# Side-chain replacements in a minibinder to a MarR family regulator

## The starting design

The target was a MarR family transcriptional regulator from Acidobacteriaceae, and the binder was a helical miniprotein of 92 residues.

Target sequence: MEIIVPSAKHIPELESHLGYWLRRVSNAVSGGFSRALHDKQTSVAEWALLRELHKRGKATSGELAAKMGLTRGAVSKIVDKLKAKGWVQAEGKEGDSRFRVLSLTRAGSRSLPVLAKIADRNDESFFECLSESERSIFRELLVKIAEHNRIHDVPTD

Starting binder sequence: SERRRRIAARLRAKVEKMKGYVAESPYREELAYEMEKAEFAVENIEGAVDDPDFPEEQFERTVENLIDSLLNMALFTGTPEEREEHRREILS

Backbone model:
Amino acid sequence: MEIIVPSAKHIPELESHLGYWLRRVSNAVSGGFSRALHDKQTSVAEWALLRELHKRGKATSGELAAKMGLTRGAVSKIVDKLKAKGWVQAEGKEGDSRFRVLSLTRAGSRSLPVLAKIADRNDESFFECLSESERSIFRELLVKIAEHNRIHDVPTD
Amino acid sequence: SERRRRIAARLRAKVEKMKGYVAESPYREELAYEMEKAEFAVENIEGAVDDPDFPEEQFERTVENLIDSLLNMALFTGTPEEREEHRREILS
Repeated sequence: MEIIVPSAKHIPELESHLGYWLRRVSNAVSGGFSRALHDKQTSVAEWALLRELHKRGKATSGELAAKMGLTRGAVSKIVDKLKAKGWVQAEGKEGDSRFRVLSLTRAGSRSLPVLAKIADRNDESFFECLSESERSIFRELLVKIAEHNRIHDVPTD
Repeated sequence: SERRRRIAARLRAKVEKMKGYVAESPYREELAYEMEKAEFAVENIEGAVDDPDFPEEQFERTVENLIDSLLNMALFTGTPEEREEHRREILS
């Protein structure tokens, strides 16, 4: 939301807002993750589909499309790339995609902990400048702000 | 549908413009993930134009998420005056 400052014809510097710095840090963390995935020849979309398929064990393209909020064409493109890597396999006749069931290959299953560790290492790297106590306080402050502004979190029970 | 086609075309144009702004931004590396998400989102929106089984609620959510992504990136493109113009372009 743009705010007009009545005392000067200047717009306040963005750097004076905590939100600016939260976005800078969030963008940097996410950018680092995306770059690290691409170094492993993997897109964020491919990572997301691998995780969903791991969670489900097996799924049709239609089930993945519905769960992930994607079109069938979008899922098909991701699946084709993952099949080319040898990470995803399909069971059923090649020409009849309606009943083909997708699952991870052994190679696909082995790739997941590697990619997950990239995410962990990326997060650790960006926040290693904070002590354990500083990280605890930071988390508490973020949660406090989220609750005040009614940003819904995962249920605590 | 014709509504979805019109929306998809307008959003594609905004994404292509943002690509240009991001490429010239000193923050381009920080914005890489958000730019990738925006490109994927507009591709998904374009795919939905001819997919009658893609739910309308999901289409609207995808559009909203893309707009939010573009607004996030706009804060880090150009001069302070240009950032406000970029924001207005996205919301128009």

Structures and effects alike came from computational prediction, and none was measured.

The binder's second helix lay across the target. At one end, its Glu29 and Glu30 formed salt bridges with target Arg35 and Arg24. In the middle, its Tyr33 and Glu36 met target Ser34 and Val44, and its Phe40 rested against target Ala45, Leu70 and Ile78. Further along, binder Asn44, Phe54 and Gln58 engaged the target loop from Gly69 to Thr71. From the third helix, binder Phe76 covered target Tyr20, Arg23 and Arg24.

Each mutant was built on, and compared with, the best design so far, called the reference. All replacements were in the binder.

## The second helix and its flanking contacts

At first look, E29H+D51S seemed neutral for predicted binding. His29 gave up the salt bridge to target Arg35 and only grazed target Gly31, while Ser51, like the aspartate before it, hardly reached the target. The salt bridge was apparently dispensable in this setting. The starting design remained the reference.

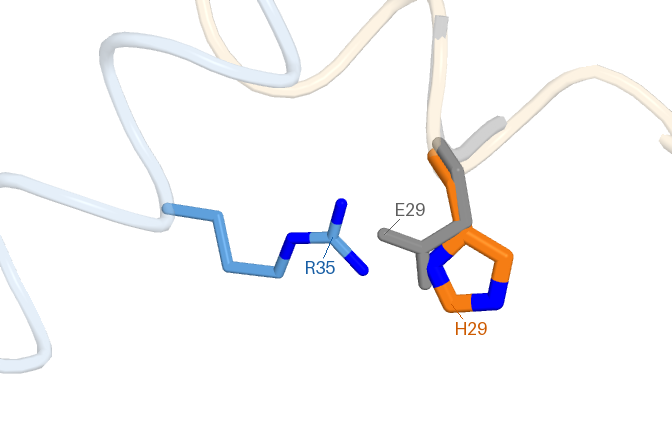
Replacement E29H near target Arg35, with the old side chain in gray, the new one in orange and target residues in blue. Each close-up shows one of several predicted models, with close polar atoms joined by dashes; the discussion ignores those that don't recur across predictions.

F40M+F76W gave a worse binder in the prediction. Met40 still touched target Ala45 but lost Leu70 and Ile78, whereas Trp76 kept the same partners as Phe76. A flexible methionine may have filled the hydrophobic patch less well than a ring, although a cost from the larger tryptophan could not be excluded.

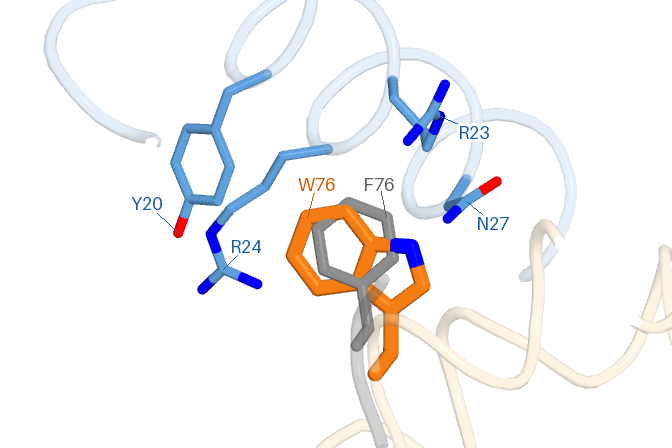
Replacement F76W with target Tyr20, Arg23, Arg24 and Asn27.

The modelled outcome of L31P+A48S was a less stable complex. Neither position had made more than a glancing contact, yet binder Tyr27 lost target Arg24, and binder Phe76 lost target Tyr20 and Arg23, with only some new packing elsewhere. Proline lacks the backbone NH that a helix uses for hydrogen bonding, so Pro31 may have distorted this end of the binder.

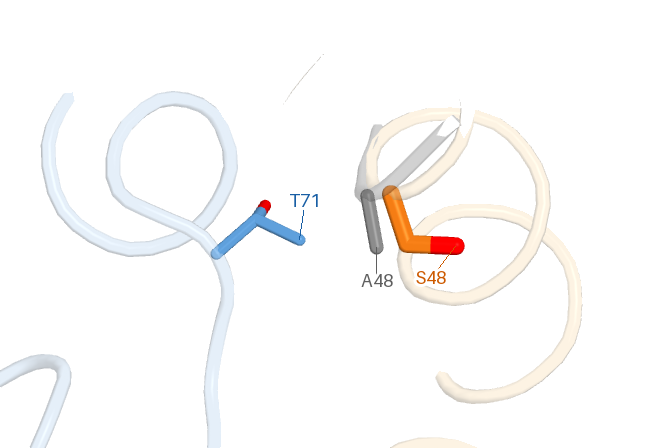
Replacement A48S beside target Thr71.

For G47F+R87K, the predicted binding outlook was positive, and this mutant became the reference. Gly47 had scarcely reached target Thr71, but Phe47 spread over target Thr71, Gly73, Ala74 and Lys77. Binder Glu43 also gained a salt bridge to target Lys77, while binder Asn44 lost its hydrogen bond to the target Gly69 backbone. Small glycine and alanine residues leave a helix surface open to an aromatic ring. Since position 87 made no lasting contact, Phe47 was the likelier cause, though it was not tested alone.

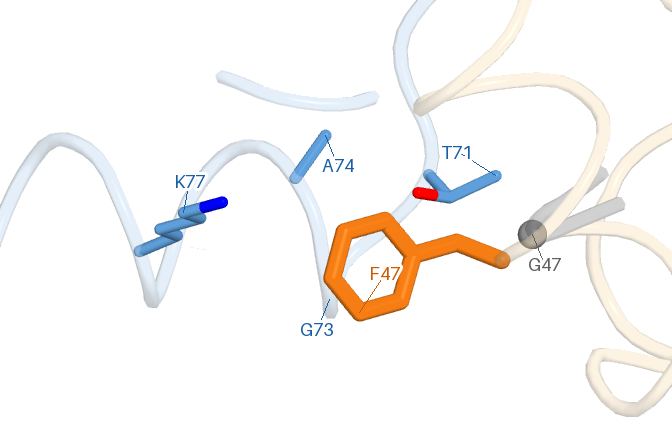
Replacement G47F with target Thr71, Gly73, Ala74 and Lys77.

Carrying E29V+F40V, the binder was severely impaired in predicted binding. Val40 only brushed target Ala45, abandoning Leu70, Ala74 and Ile78. Val29 lost the salt bridge and backbone hydrogen bond to target Arg35, and binder Glu30 lost its salt bridge to target Arg24. Because histidine had been tolerated at position 29, the shortened side chain at 40 was the stronger suspect, but valine is also a poor helix former at either site.

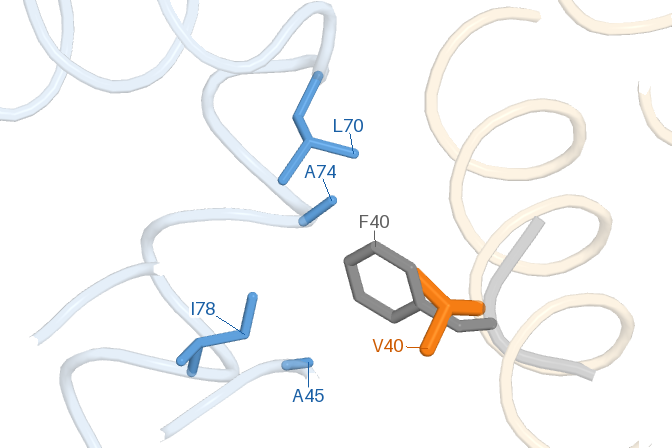
Replacement F40V with target Ala45, Leu70, Ala74 and Ile78.

N44M+F47V appeared to hurt predicted binding greatly, and no reliable placement of the binder was found. Binder Asn44 had hydrogen-bonded to both the backbone and side chain of target Thr71, which methionine's side chain could not reproduce. Valine, meanwhile, offered much less surface than Phe47. The two effects could not be separated.

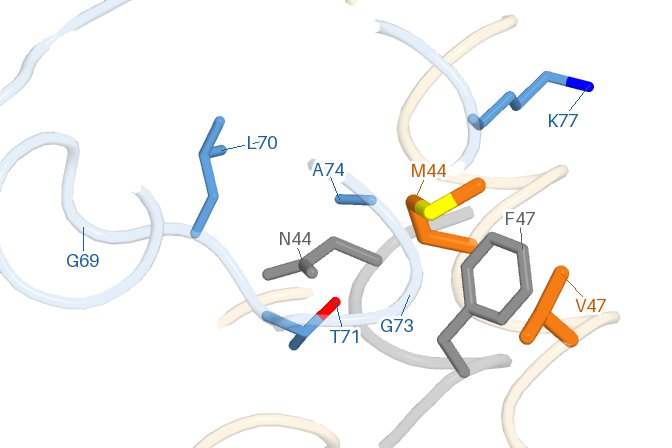
Replacements N44M+F47V beside the target's Gly69 to Thr71 loop, Gly73, Ala74 and Lys77.

## The third helix and the wider binding face

F47Q+F76I made a much worse binder in the model. Gln47 retained target Thr71 and Gly73 but not Ala74 or Lys77, and Ile76 retained only target Arg24. New contacts elsewhere, including a hydrogen bond from binder Asn72 to target Arg23, did not compensate. Both sites probably benefited from a flat ring, which can lie along the aliphatic part of a lysine or arginine.

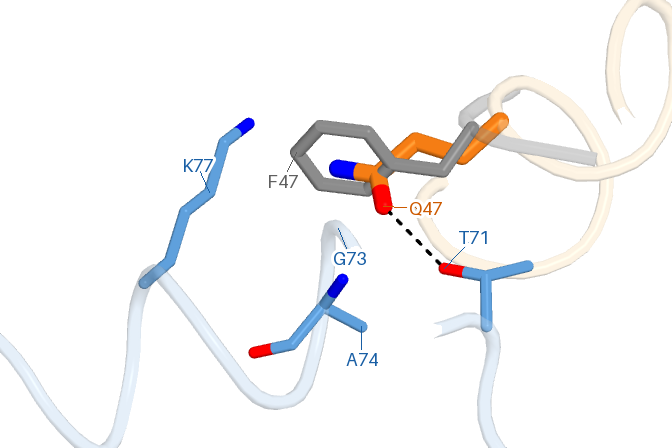
Replacement F47Q with target Thr71, Gly73, Ala74 and Lys77.

L75F left the computed stability of the complex essentially unchanged and was not retained. Phe75 packed against target Leu14, Tyr20 and Arg23, where the leucine had only skimmed Leu14 and Arg23. The contacts did not explain why this extra packing brought no benefit.

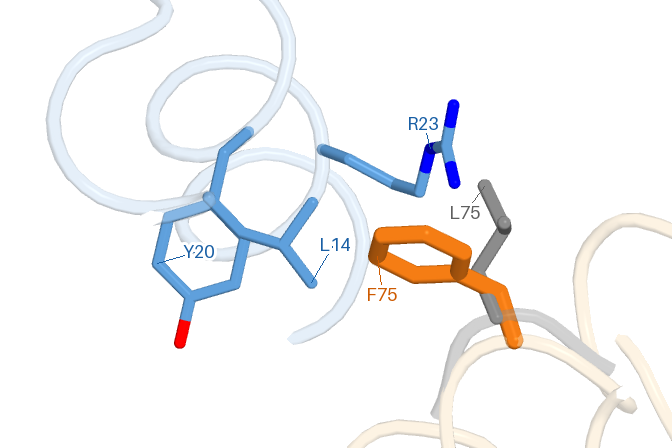
Replacement L75F with target Leu14, Tyr20 and Arg23.

The predicted outlook for Y33E+N44G was strongly negative, with no dependable pose for the complex. Binder Tyr33 had covered target Ser30, Ser34 and Val44, a surface offering glutamate no positive partner. Glycine removed the side chain that bonded to target Thr71 and probably loosened the helix. Either replacement could have been responsible.

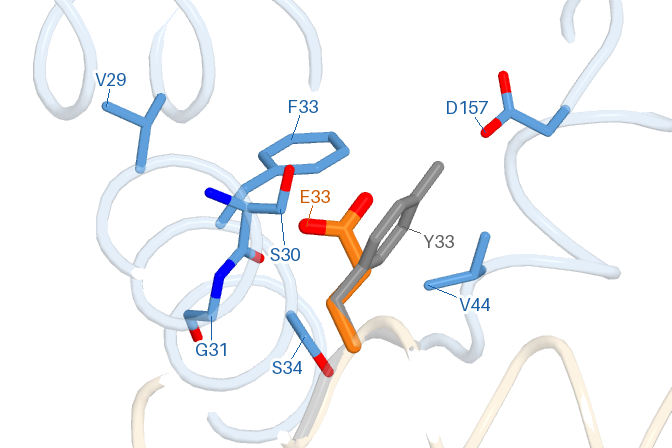
Replacement Y33E, with the mutant laid onto the earlier design's pose, near target Ser30, Gly31, Ser34 and Val44.

With R83K, the binder matched the reference in expected binding. Neither side chain on the fourth helix held a persistent contact with the target, and the positive charge was conserved. Arg83 was kept.

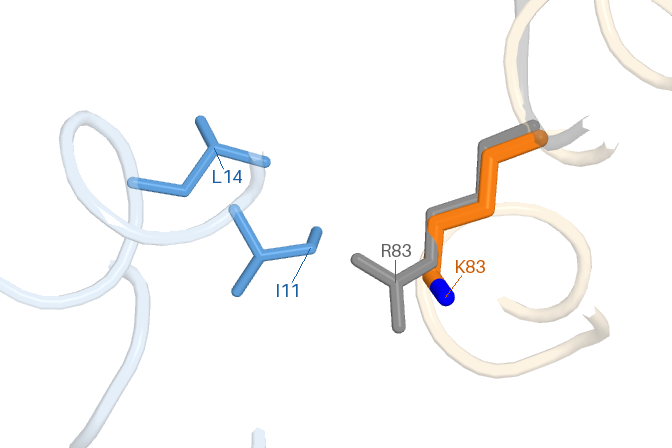
Replacement R83K with target Ile11 and Leu14.

## The middle of the second helix

A32T seemed to help predicted binding and gave a new reference. Binder Ala32 had been at the limit of contact with target Ser34, whereas Thr32 packed against both Ser34 and Arg35. Binder Asn72 also gained a hydrogen bond to target Arg23. The gain belonged to this single replacement, plausibly because a slightly larger side chain closed a gap between the helices.

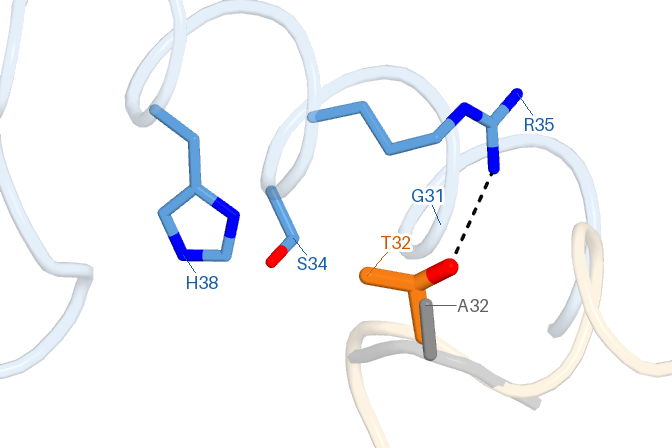
Replacement A32T with target Gly31, Ser34, Arg35 and His38.

E34N+K37M produced a better binder by prediction and was carried forward. Binder Asn34 hydrogen-bonded to target Asn27, which the glutamate had only approached. Met37 packed against target Val44, where the lysine had made no stable contact, although the bond from binder Asn72 to target Arg23 disappeared. An amide facing an amide and a nonpolar chain facing valine were both sensible matches, and either may have supplied the gain.

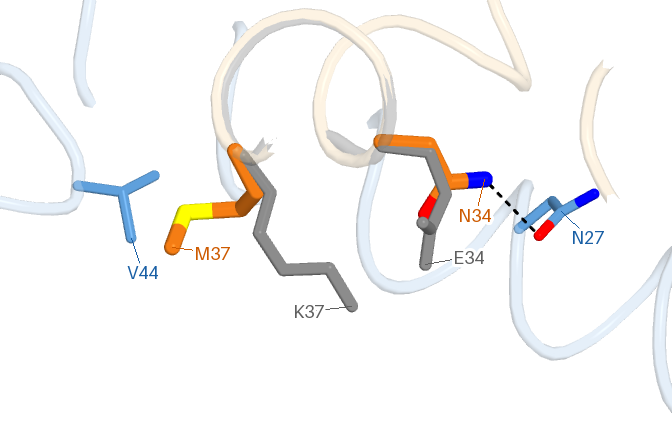
Replacements E34N+K37M with target Asn27 and Val44.

## Around the target loop and arginines

F47Q+F54N sharply destabilized the modelled complex. Gln47 again lost target Ala74 and Lys77. Asn54 barely reached target Thr71, whereas Phe54 had covered both Leu70 and Thr71. Binder Asp51, which by now engaged target Arg72, lost its hydrogen bond to that residue's backbone. Exchanging both rings for amides probably stripped nonpolar cover from this region.

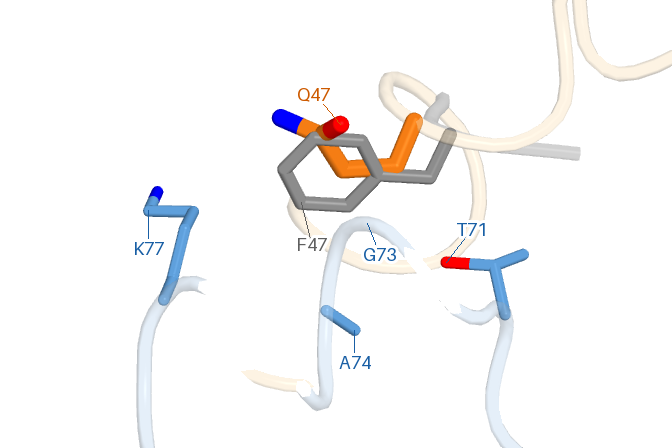
Replacement F47Q in the F47Q+F54N mutant, with target Thr71, Gly73, Ala74 and Lys77.

For E29P+F40Y, the computed outlook was negative, although the contacts showed no clear reason. Pro29 preserved the backbone hydrogen bond to target Arg35, and Tyr40 still met target Ala45, Leu70 and Ile78. A hydroxyl in that nonpolar patch, or the backbone restraint of proline, may have been costly.

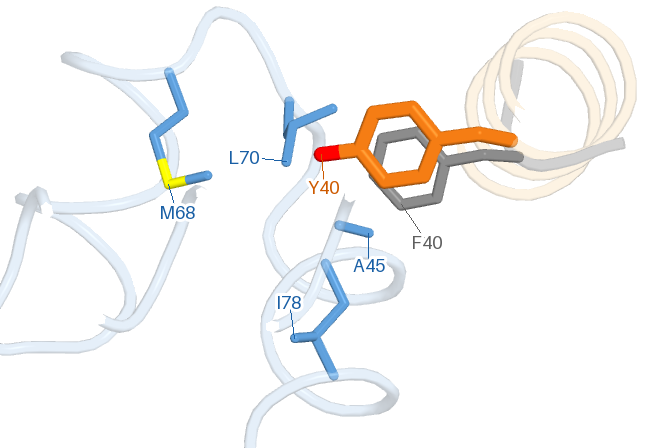
Replacement F40Y with target Ala45, Met68, Leu70 and Ile78.

Carrying A48R+D51M, the binder fell far below the reference in predicted binding and could not be placed with confidence. Met51 removed the carboxylate that formed a salt bridge with target Arg72, while Arg48 added bulk and positive charge close to target Thr71. Serine had been tolerated at position 51, but before that bridge existed, so the blame could not be assigned to either replacement.

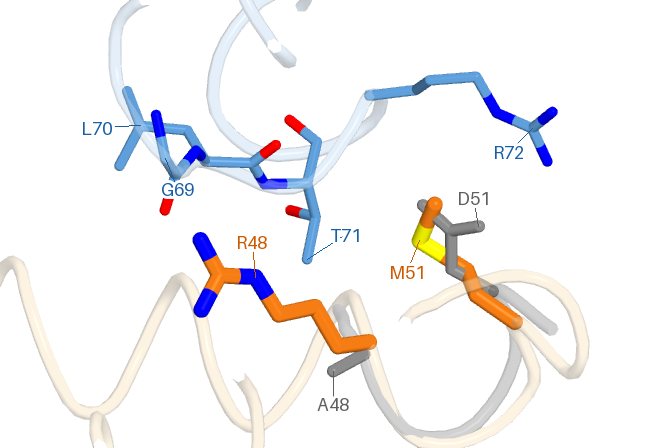
Replacements A48R+D51M, with the mutant laid onto the earlier design's pose, near target Gly69, Leu70, Thr71 and Arg72.

E30K+Q58H appeared very harmful to predicted binding. Binder Glu30 had paired with target Arg24 and packed against target Asn27 and Ala28, but Lys30 held none of these contacts. Nearby, binder Tyr27 lost target Arg24, and binder Glu29 and Thr32 lost target Arg35. His58 also withdrew to the fringe of target Gly69. Repulsion between lysine and the target's arginines was a plausible cause, though not an isolated one.

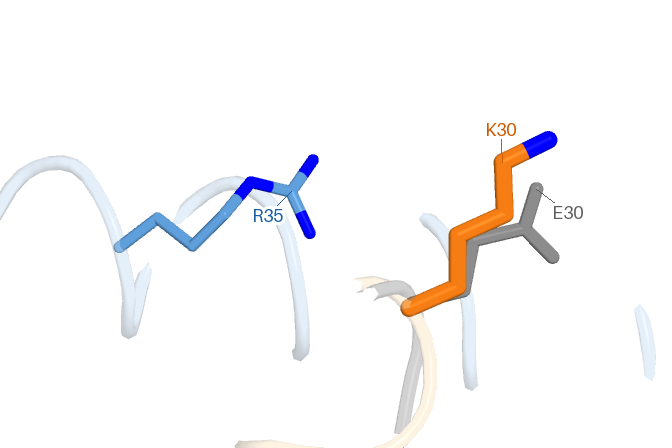
Replacement E30K, with the old binder laid onto the new pose, and target Arg35.

## The resulting design and the target's preferences

The best design carried A32T+E34N+K37M+G47F+R87K. It was predicted to bind far better than the starting design, and its interface was modelled with confidence.

Final binder sequence: SERRRRIAARLRAKVEKMKGYVAESPYREELTYNMEMAEFAVENIEFAVDDPDFPEEQFERTVENLIDSLLNMALFTGTPEEREEHKREILS

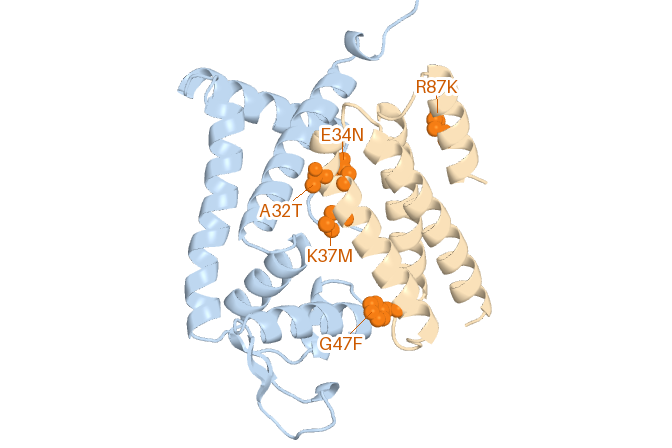
The whole final complex, with the target in pale blue, the binder in pale orange and side chains that differ from the start as orange spheres.

The predictions favored a second helix that combined aromatic packing with well-placed polar groups, though most evidence came from paired replacements. The best design had phenylalanine at binder position 40 for the patch around target Leu70 and Ile78, at 47 for target Gly73, Ala74 and Lys77, at 54 for the target loop, and at 76 for target Tyr20, Arg23 and Arg24. Binder Tyr33 covered target Val44 and the neighbouring serines, and binder Asn44 supplied hydrogen bonds to target Thr71. Modest additions were also favored: threonine at 32, and asparagine at 34 together with methionine at 37.

Acidic residues at binder positions 30, 43 and 51 complemented target Arg24, Lys77 and Arg72, whereas the charge at 29 seemed optional. The predictions disfavored mutants that traded the interface rings for smaller or polar side chains, removed Asn44, introduced proline into the second helix, or placed positive charge near the target's arginines.